The target is thioredoxin from Roseiconus lacunae: MKEIGESDFQSVVLDSEGVVLVDFWATWCGPCQRQGPVIDELSTEMGKQFVFAKVDIDQHPNLAYEYGIEALPTLMVFKGGKAVEQLVGMHDADQLRKSLESAAAE

The starting binder is a nanobody (VHH) of 119 residues: QVQLVESGGGLVQAGGSLRLSCGASGTTSPFDYMGWYRQASGKQRELVASILIDGSTNYADSVKGRFTISRDNAKNTVYLQMNSLKPEDTAVYYCKAAVLLEDGSIFYWGQGTQVTVSS

This is the structural model for those sequences.
């Protein structure tokens, strides 16, 4: 899973024509530490079809502000550079797969 | 509802000191994470210092040795002692606090307090 921030958010997420999953997280967030491996495994399964990235909100607080992130982890699904779903809290692989496939079918 | 209120900002001469406070209302439980962030005019908000419920701290390189974060869990309050202030420390300073839950975390921001350091 690629770690991104303000310098590459535009090119990785907003300029993408496909579906991107962004994991907003922080180092002090225990549940975020459990969410990461789930997404890493999913990225191995689906990484040719979907883009997977993470943003450390303490290193990039303006991105968290821009997208209204008030809880962690928060997973956002983008399609064609537009946010189409926001998933607050931990989600398992099946939930994330459904969200990604749904965004792709739109 | 949880509210964070910063105080202690103001105008100070270079080399001077200020002590910021951030008090919480709407909860009696200590936060798992508390921190100070700052945003200078026209710049990105940045982490200045943070402190966990166990007392462990983290500081931005630009403030190490000059700033000290501390917390009083009984008062549910976080402090930032700022010594040897420089004009580049001029910014709006924001308090942030977070509660860890079993499957996630929730965090809150204060409204900010202005610190102005004149040369």
């Amino acid at each position: 899973m690629k770690e991104i921030g303000e310098s590459d958010f535009q090119s990785v997420v907003l300029d993408s024509e496909g579906v991107v999953l962004v994991d907003f997280w922080a180092t002090w967030c225990g549940p975020c530490q459990r969410q990461g491996p789930v997404i890493d495994e999913l990225s191995t399964e689906m990484g040719k079809q979907f883009v997977f990235a993470k943003v450390d909100i303490d290193q990039h607080p303006n991105l968290a502000y821009e997208y209204g992130i008030e809880a962690l982890p928060t997973l956002m699904v983008f399609k064609g550079g537009k946010a189409v779903e926001q998933l607050v809290g931990m989600h398992d692989a099946d939930q994330l797969r459904k969200s990604l496939e749904s965004a792709a079918a739109e | 509802q949880v509210q964070l209120v910063e105080s202690g900002g103001g105008l100070v001469q270079a080399g001077g000191s200020l002590r910021l406070s951030c008090g919480a209302s709407g909860t009696t439980s200590p936060f798992d994470y508390m921190g100070w962030y700052r945003q200078a005019s026209g710049k990105q908000r940045e982490l200045v210092a943070s402190i966990l419920i166990d007392g462990s701290t983290n500081y931005a390189d630009s403030v190490k040795g000059r700033f000290t974060i501390s917390r009083d869990n009984a008062k549910n309050t976080v402090y930032l002692q700022m010594n040897s202030l420089k004009p580049e420390d001029t910014a709006v300073y924001y308090c942030k606090a977070a509660v860890l839950l079993e499957d996630g975390s929730i965090f809150y921001w204060g409204q900010g307090t202005q610190v102005t350091v004149s040369s």

Numbering is sequential along each chain and follows no antibody scheme. All structures and binding outcomes here come from computation, not experiment.

The site surrounds target Trp28, which lies against binder Tyr33, Ala98 and Leu100. The binder's third variable loop, CDR3, forms backbone hydrogen bonds with target Glu70, Leu72 and Met90. To one side, target Asp58 makes a salt bridge with binder Lys96 and a hydrogen bond with binder Tyr37. Each variant is made from, and compared with, the best binder so far, called the working design.

## Variant 1: position 98

Ala98→Ile enlarges a CDR3 residue that rests against target Trp28. Predicted binding is weaker, and the substitution is dropped. No reliable model of the complex emerges, so crowding beside the tryptophan is only a possible explanation.

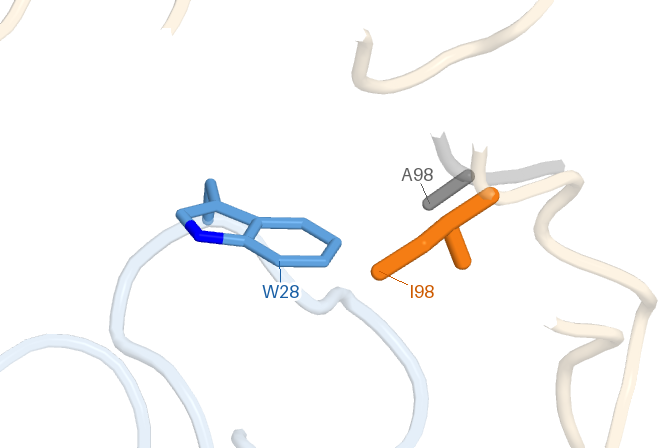
Ala98→Ile beside target Trp28, with the old side chain gray, the new one orange and the target blue. Dashes in these pictures mark polar contacts in a single prediction; the text follows the consensus of the predictions, so the two can differ.

## Variant 2: positions 33, 102, 103 and 106

This variant combines Tyr33→Arg in CDR1 with Glu102→Trp, Asp103→Glu and Ile106→Ser in CDR3. Tyr33 contacts target Trp28, the backbones of Glu102 and Asp103 bond to target Arg34 and Met90 respectively, and Ile106 grazes target Glu70 and Ala71. The set weakens predicted binding and is discarded. The binder's placement is uncertain, and no single substitution can be blamed.

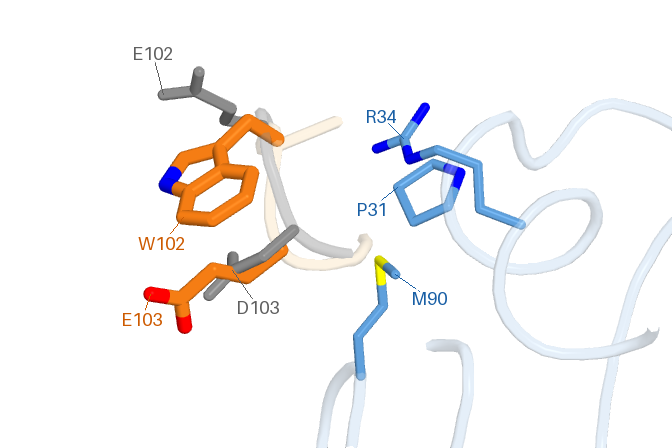
Asp103→Glu and Glu102→Trp with target Pro31, Arg34 and Met90.

## Variant 3: positions 100, 104, 105 and 107

Leu100→Phe, Gly104→Arg, Ser105→Arg and Phe107→Trp all enlarge CDR3 residues. Leu100 meets target Trp28, Gly104 skims target Pro31, Leu72 and Pro73, Ser105 hydrogen-bonds to target Leu72, and Phe107 covers target Ile57 and Ile69 through Leu72. Binding is predicted to be weaker, so none is kept. The added bulk may not fit, though there is no dependable structure to confirm this.

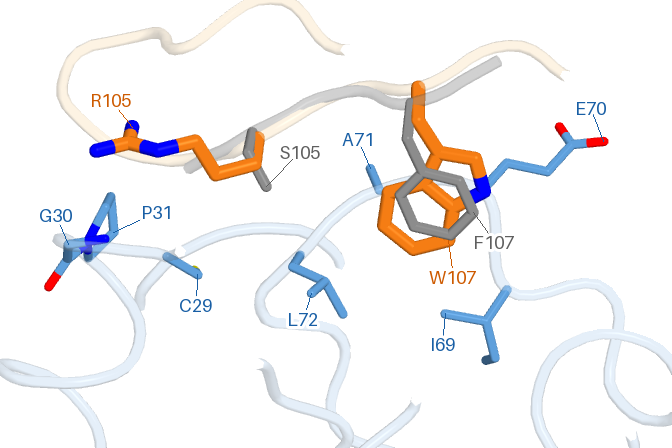
Phe107→Trp and Ser105→Arg with target Cys29 to Pro31 and Ile69 to Leu72.

## Variant 4: position 33

Tyr33→Phe removes the hydroxyl from a ring that lies against target Trp28. Predicted binding is essentially unchanged, and tyrosine stays. Phenylalanine keeps the contact, and binder Ser105 also reaches the tryptophan. The hydroxyl appears to contribute little.

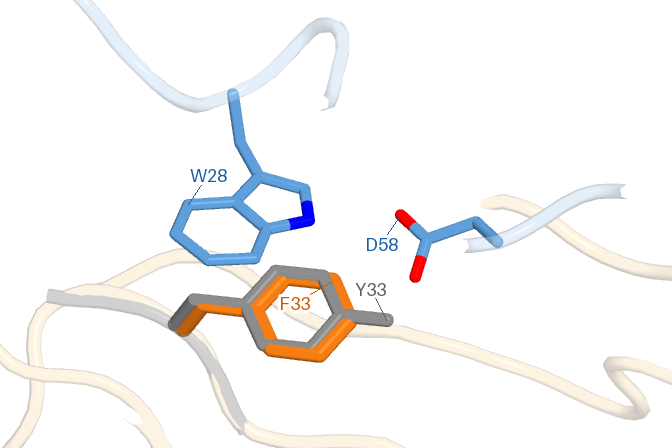
Tyr33→Phe with target Trp28 and Asp58.

## Variant 5: position 104

Gly104→Leu adds a side chain where CDR3 only brushes target Pro31, Leu72 and Pro73. Predicted binding is stronger, and this becomes the working design.

Leucine adds light contacts with target Ala71 and Gly89. Binder Phe107 now reaches target Trp28, while binder Ser105 meets target Cys29 and loses its side-chain hydrogen bond to the backbone of target Leu72. Since leucine's own contacts are slight, the gain may partly reflect a loop that settles differently without its flexible glycine.

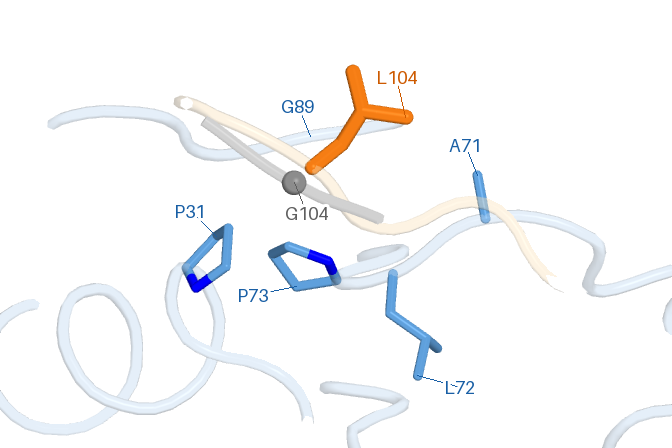
Gly104→Leu with target Pro31, Ala71, Leu72, Pro73 and Gly89.

## Variant 6: positions 103 to 106

Asp103→Glu, Leu104→Gly, Ser105→Leu and Ile106→Met alter four consecutive residues. Asp103 and Ser105 pair through their backbones with target Met90 and Leu72, while the other two touch the target lightly. The result is weaker predicted binding, and the working design stands.

Both backbone bonds survive, and Met106 contacts target Ala71. However, binder Tyr37 and Lys96 lose their links to target Asp58, and the bond to target Arg34 disappears. These losses and the return of glycine are plausible causes, but they cannot be separated.

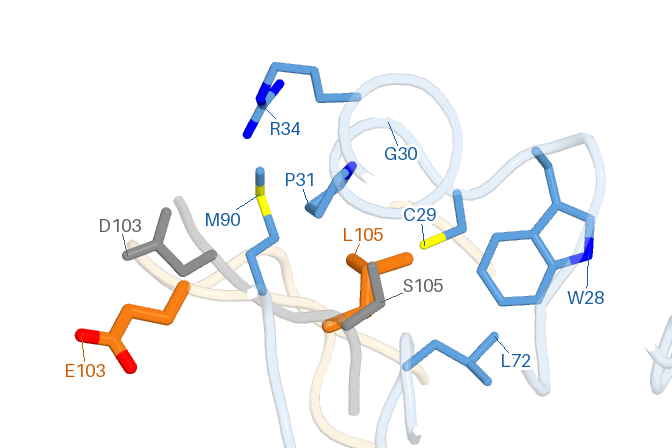
Ser105→Leu and Asp103→Glu with target Trp28 to Pro31, Arg34, Leu72 and Met90.

## Variant 7: position 107

Phe107→Val shrinks a side chain that spans target Trp28, Ile57 and Ile69 through Leu72. Predicted binding holds level, and phenylalanine is retained. Valine contacts only target Glu70 and Leu72 but preserves the backbone bond to Glu70, suggesting that the ring's wider reach brings little net benefit.

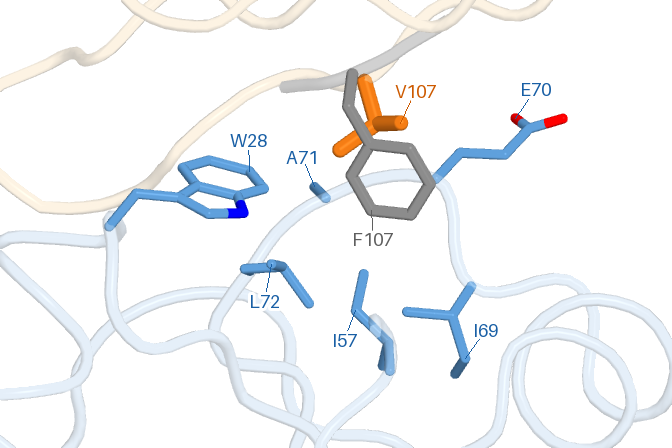
Phe107→Val with target Trp28, Ile57 and Ile69 to Leu72.

## Variant 8: positions 33, 98, 103 and 105

Tyr33→Leu, Ala98→Trp, Asp103→Trp and Ser105→Tyr replace three neighbors of target Trp28 and, at 103, the backbone partner of target Met90. Predicted binding is far weaker, and the variant is set aside. The complex cannot be modelled with confidence. Large rings at the formerly small positions 98 and 105 could obstruct the fit, although neither ring is tested alone.

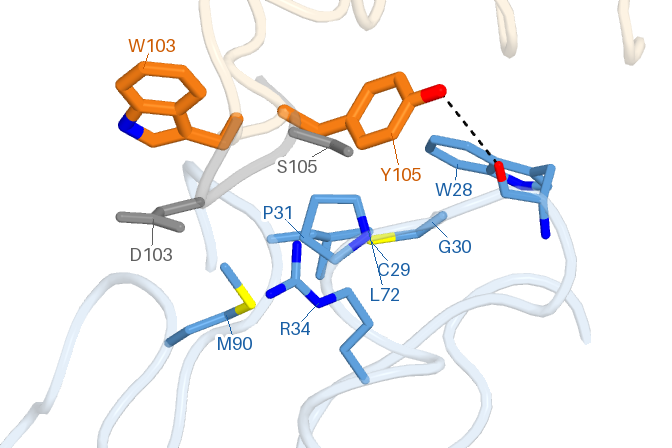
Ser105→Tyr and Asp103→Trp with target Trp28 to Pro31, Arg34, Leu72 and Met90.

## Variant 9: position 33

Tyr33→Trp enlarges the CDR1 ring facing target Trp28. There is little change in predicted binding, so tyrosine remains. The new ring meets the same target residue, and the position seems to accept tyrosine, phenylalanine and tryptophan about equally.

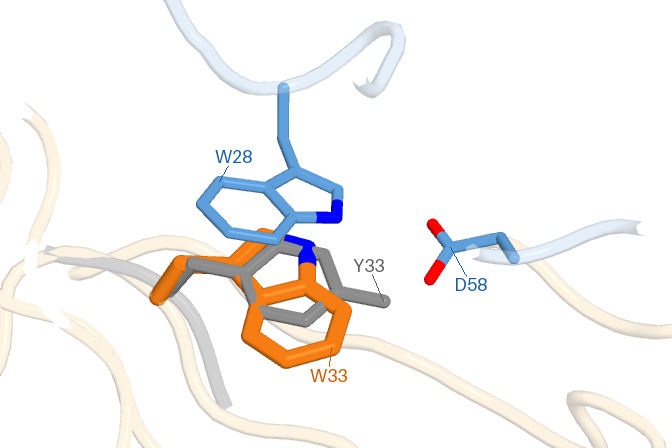
Tyr33→Trp with target Trp28 and Asp58.

## Variant 10: positions 33, 103, 104 and 107

Tyr33→Gly and Phe107→Ser remove two rings from target Trp28, while Asp103→Gln and Leu104→Ile change residues beside target Met90 and Gly89. Together they give weaker predicted binding and are not adopted.

New contacts form, including a backbone bond from Gly33 to target Trp28 and packing of Ile104 against target Val88 and Gly89. Position 107, however, loses its hold on target Ile69 through Leu72, backbone bond included, and the bond to target Arg34 also goes. The losses may outweigh the additions.

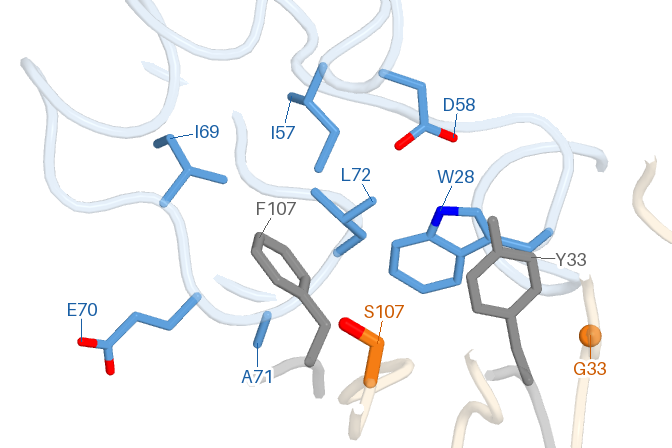
Phe107→Ser and Tyr33→Gly with target Trp28, Ile57, Asp58 and Ile69 to Leu72.

## Variant 11: positions 33, 103, 104 and 106

The substitutions are Tyr33→Lys, Asp103→Asn, Leu104→Pro and Ile106→Leu. The first two original residues engage target Trp28 and Met90 respectively, and the others sit loosely near target Ala71. Predicted binding becomes much weaker, and nothing is carried forward. Proline might distort CDR3, or lysine might replace the ring poorly, but without a trustworthy structure the cause stays open.

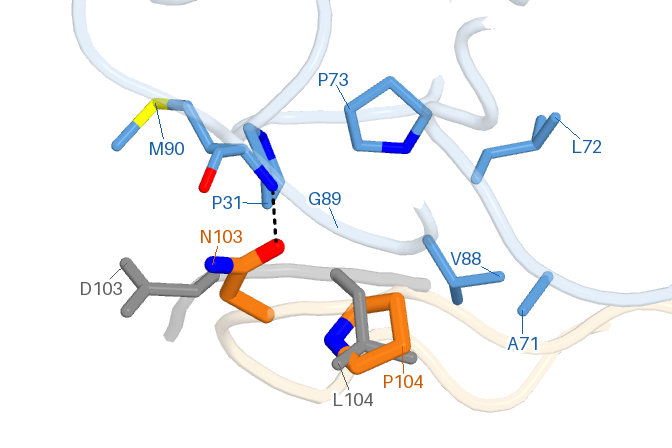
Asp103→Asn and Leu104→Pro with target Pro31, Ala71 to Pro73 and Val88 to Met90.

## Variant 12: position 105

Ser105→Ala removes the hydroxyl from a residue that touches target Trp28 and Cys29 and shares a backbone bond with target Leu72. Predicted binding is far stronger, and alanine enters the working design.

Alanine keeps the Trp28 contact and the backbone bond, though the Cys29 contact lapses and binder Phe107 leaves Trp28. Added contacts therefore do not explain the gain. The serine hydroxyl has lacked its bond to the target since Gly104→Leu, so removing it may avoid the cost of burying an unpaired polar group.

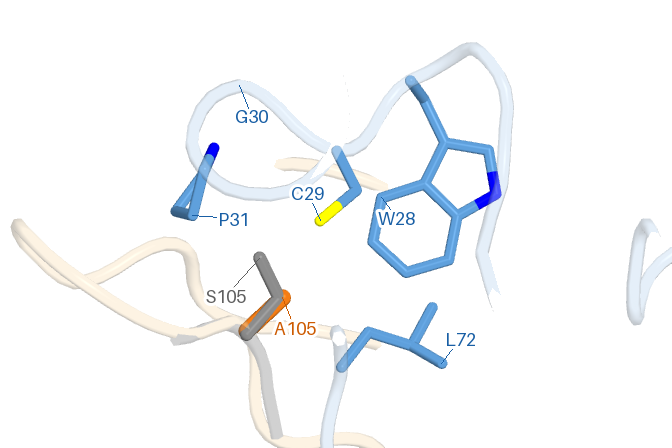
Ser105→Ala with target Trp28 to Pro31 and Leu72.

## Variant 13: position 101

Leu101→Ile reshapes a CDR3 side chain in marginal contact with target Pro31. Predicted binding is about the same, and leucine stays. Isoleucine has no persistent target contact. The bonds to target Arg34 and Met90 and the contact between binder Leu100 and target Trp28 are lost, perhaps offset by new packing of binder Asp103 against target Pro31 and Met90.

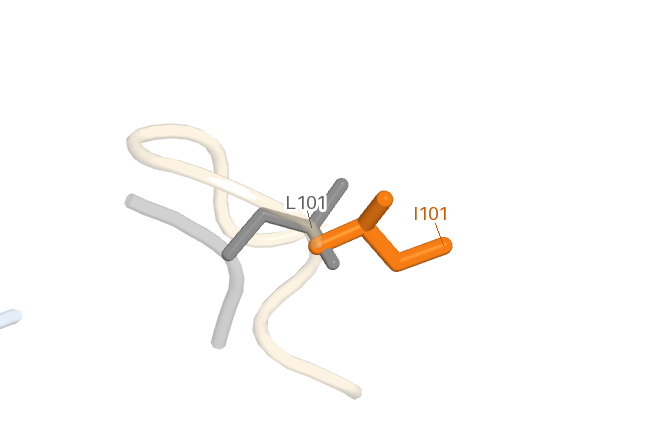
Leu101→Ile, with no target residue close enough to be drawn.

## Variant 14: position 107

Phe107→Leu replaces the ring lying across target Ile57 and Ile69 through Leu72. This strengthens predicted binding and is carried forward. Leucine gives up target Ile57 and Ala71, reaches target Trp28, and keeps the other contacts and the backbone bond to target Glu70. It may fit more comfortably than a rigid ring while extending farther than valine.

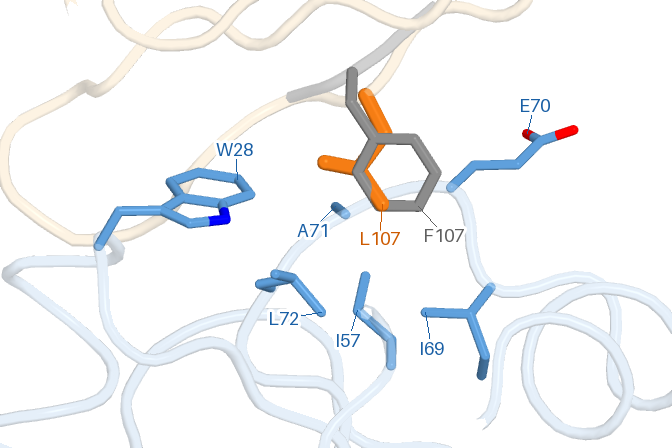
Phe107→Leu with target Trp28, Ile57 and Ile69 to Leu72.

## Variant 15: positions 31, 56, 100 and 102

Phe31→Met in CDR1 and Ser56→Ile in CDR2 change residues with no lasting target contact. They accompany Leu100→Ile, beside target Trp28, and Glu102→Ile, where the backbone bonds to target Arg34. Binding is predicted to be stronger, and all four join the working design.

Ile100 touches target Pro31 as well as Trp28, Ile102 keeps the backbone bond, and binder Met31 and Ile56 remain unengaged. The extra nonpolar packing is a possible explanation, but no substitution can be credited individually.

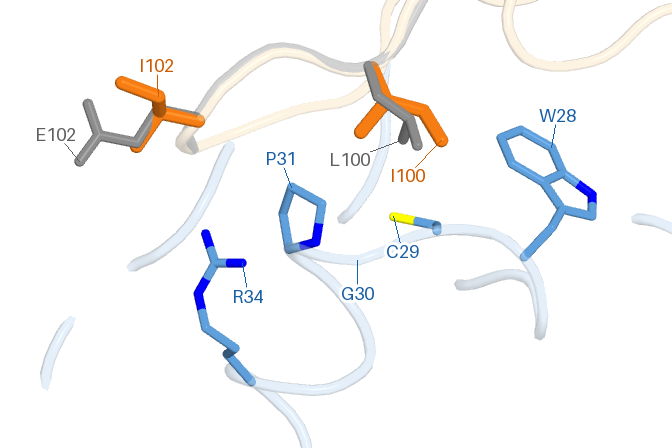
Leu100→Ile and Glu102→Ile with target Trp28 to Pro31 and Arg34.

## Variant 16: positions 52, 102, 104 and 107

Leu52→Glu in CDR2 comes with Ile102→Val, Leu104→Glu and Leu107→Val. Leu52 and Leu107 both lie against target Trp28, Ile102 bonds to target Arg34, and Leu104 skims a largely nonpolar patch. Far weaker predicted binding rules this variant out.

Glu52 still meets the tryptophan, Glu104 stays near the patch and Val102 keeps its bond, but Val107 loses target Trp28 and Ile69. Placing charges against nonpolar surfaces may be costly, and the shorter reach at 107 may add to that cost.

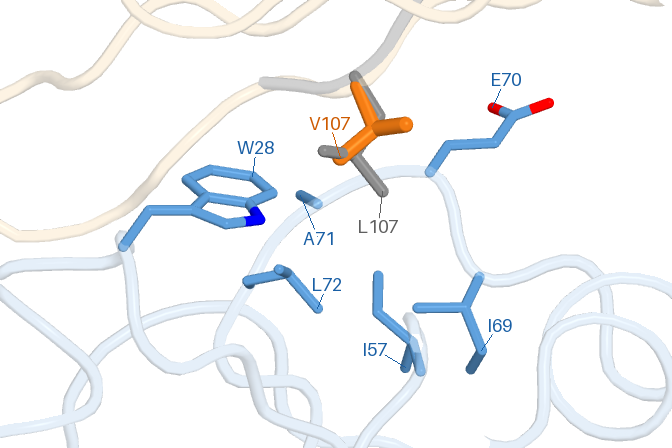
Leu107→Val with target Trp28, Ile57 and Ile69 to Leu72.

## Variant 17: position 104

Leu104→Val shortens a side chain in light contact with target Pro31, Ala71 to Pro73, Val88 and Gly89. Predicted binding scarcely moves, and leucine is kept. Valine sits against target Gly89, and binder Asp103 gains packing with target Met90. Either aliphatic residue appears adequate here.

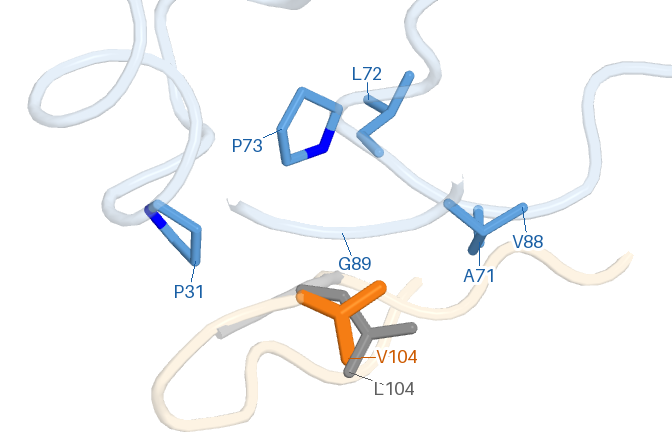
Leu104→Val with target Pro31, Ala71 to Pro73, Val88 and Gly89.

## Variant 18: position 107

Leu107→Phe restores the original ring where leucine contacts target Trp28, Ile69, Glu70 and Leu72. Predicted binding is far weaker, so leucine remains.

The ring trades target Ile69 for Ile57. Elsewhere, binder Tyr37 shifts its packing from target Pro61 to Asp58, binder Arg45 loses its bond to target Asn62, and binder Leu52 leaves target Trp28. These scattered changes suggest that the ring alters how the whole nanobody sits.

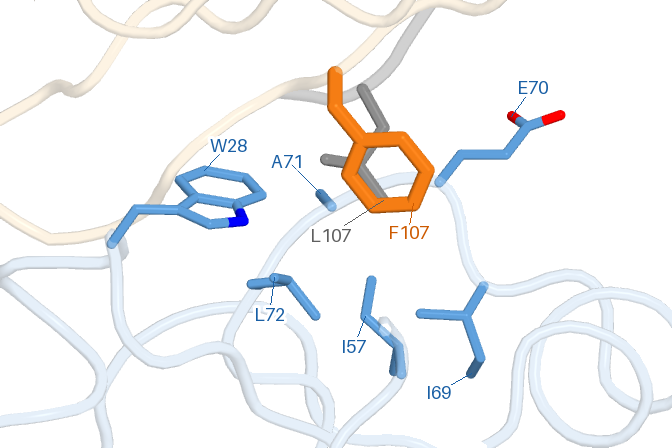
Leu107→Phe with target Trp28, Ile57 and Ile69 to Leu72.

## Variant 19: position 103

Asp103→Tyr puts a ring on the residue whose backbone pairs with target Met90. The two designs have similar predicted binding, and aspartate stays. Tyrosine preserves the bond and adds packing against the methionine, so the side chain here seems to matter little.

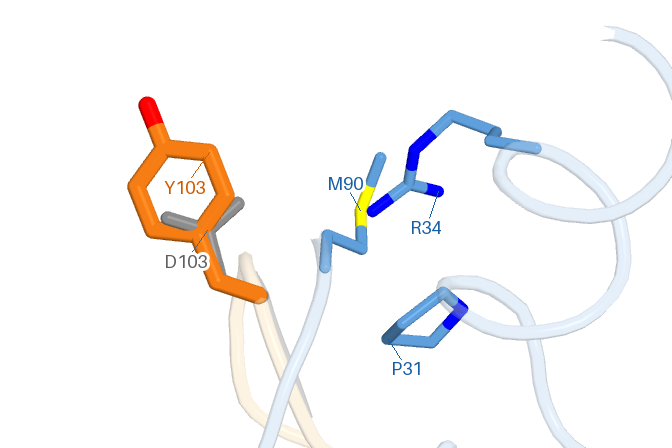
Asp103→Tyr with target Pro31, Arg34 and Met90.

## The final design

The best design overall is variant 15, with far stronger predicted binding than the start and a confidently modelled interface. It carries Phe31→Met, Ser56→Ile, Leu100→Ile, Glu102→Ile, Gly104→Leu, Ser105→Ala and Phe107→Leu.

Its sequence is: QVQLVESGGGLVQAGGSLRLSCGASGTTSPMDYMGWYRQASGKQRELVASILIDGITNYADSVKGRFTISRDNAKNTVYLQMNSLKPEDTAVYYCKAAVILIDLAILYWGQGTQVTVSS

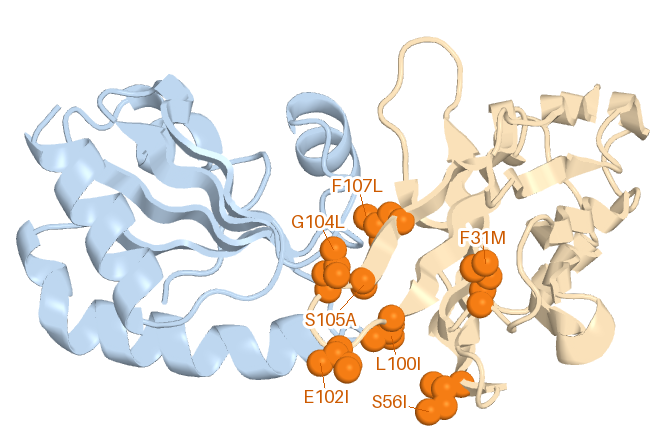
The final complex, with the target pale blue, the binder pale orange and side chains that differ from the start as orange spheres.

## What the target favors

The predictions favor a binder that surrounds target Trp28 with largely nonpolar side chains, here at binder positions 33, 52, 98, 100 and 107. The CDR3 backbone at 102, 103, 105 and 107 bonds to target Arg34, Met90, Leu72 and Glu70 respectively. Binder Tyr37 and Lys96 hold target Asp58, while binder Gln44 and Arg45 bond to target Glu6 and Asn62.

The clearest predicted preferences in the binder are alanine over serine at 105, leucine over phenylalanine at 107, leucine or valine over glycine at 104, and alanine over isoleucine at 98. Position 33 accepts any of the three aromatic residues tried, and 103 accepts aspartate or tyrosine. The predictions argue against extra bulk at 98 and, less certainly because the evidence comes from combined substitutions, against large residues at 105, charges at 52 or 104, and proline at 104.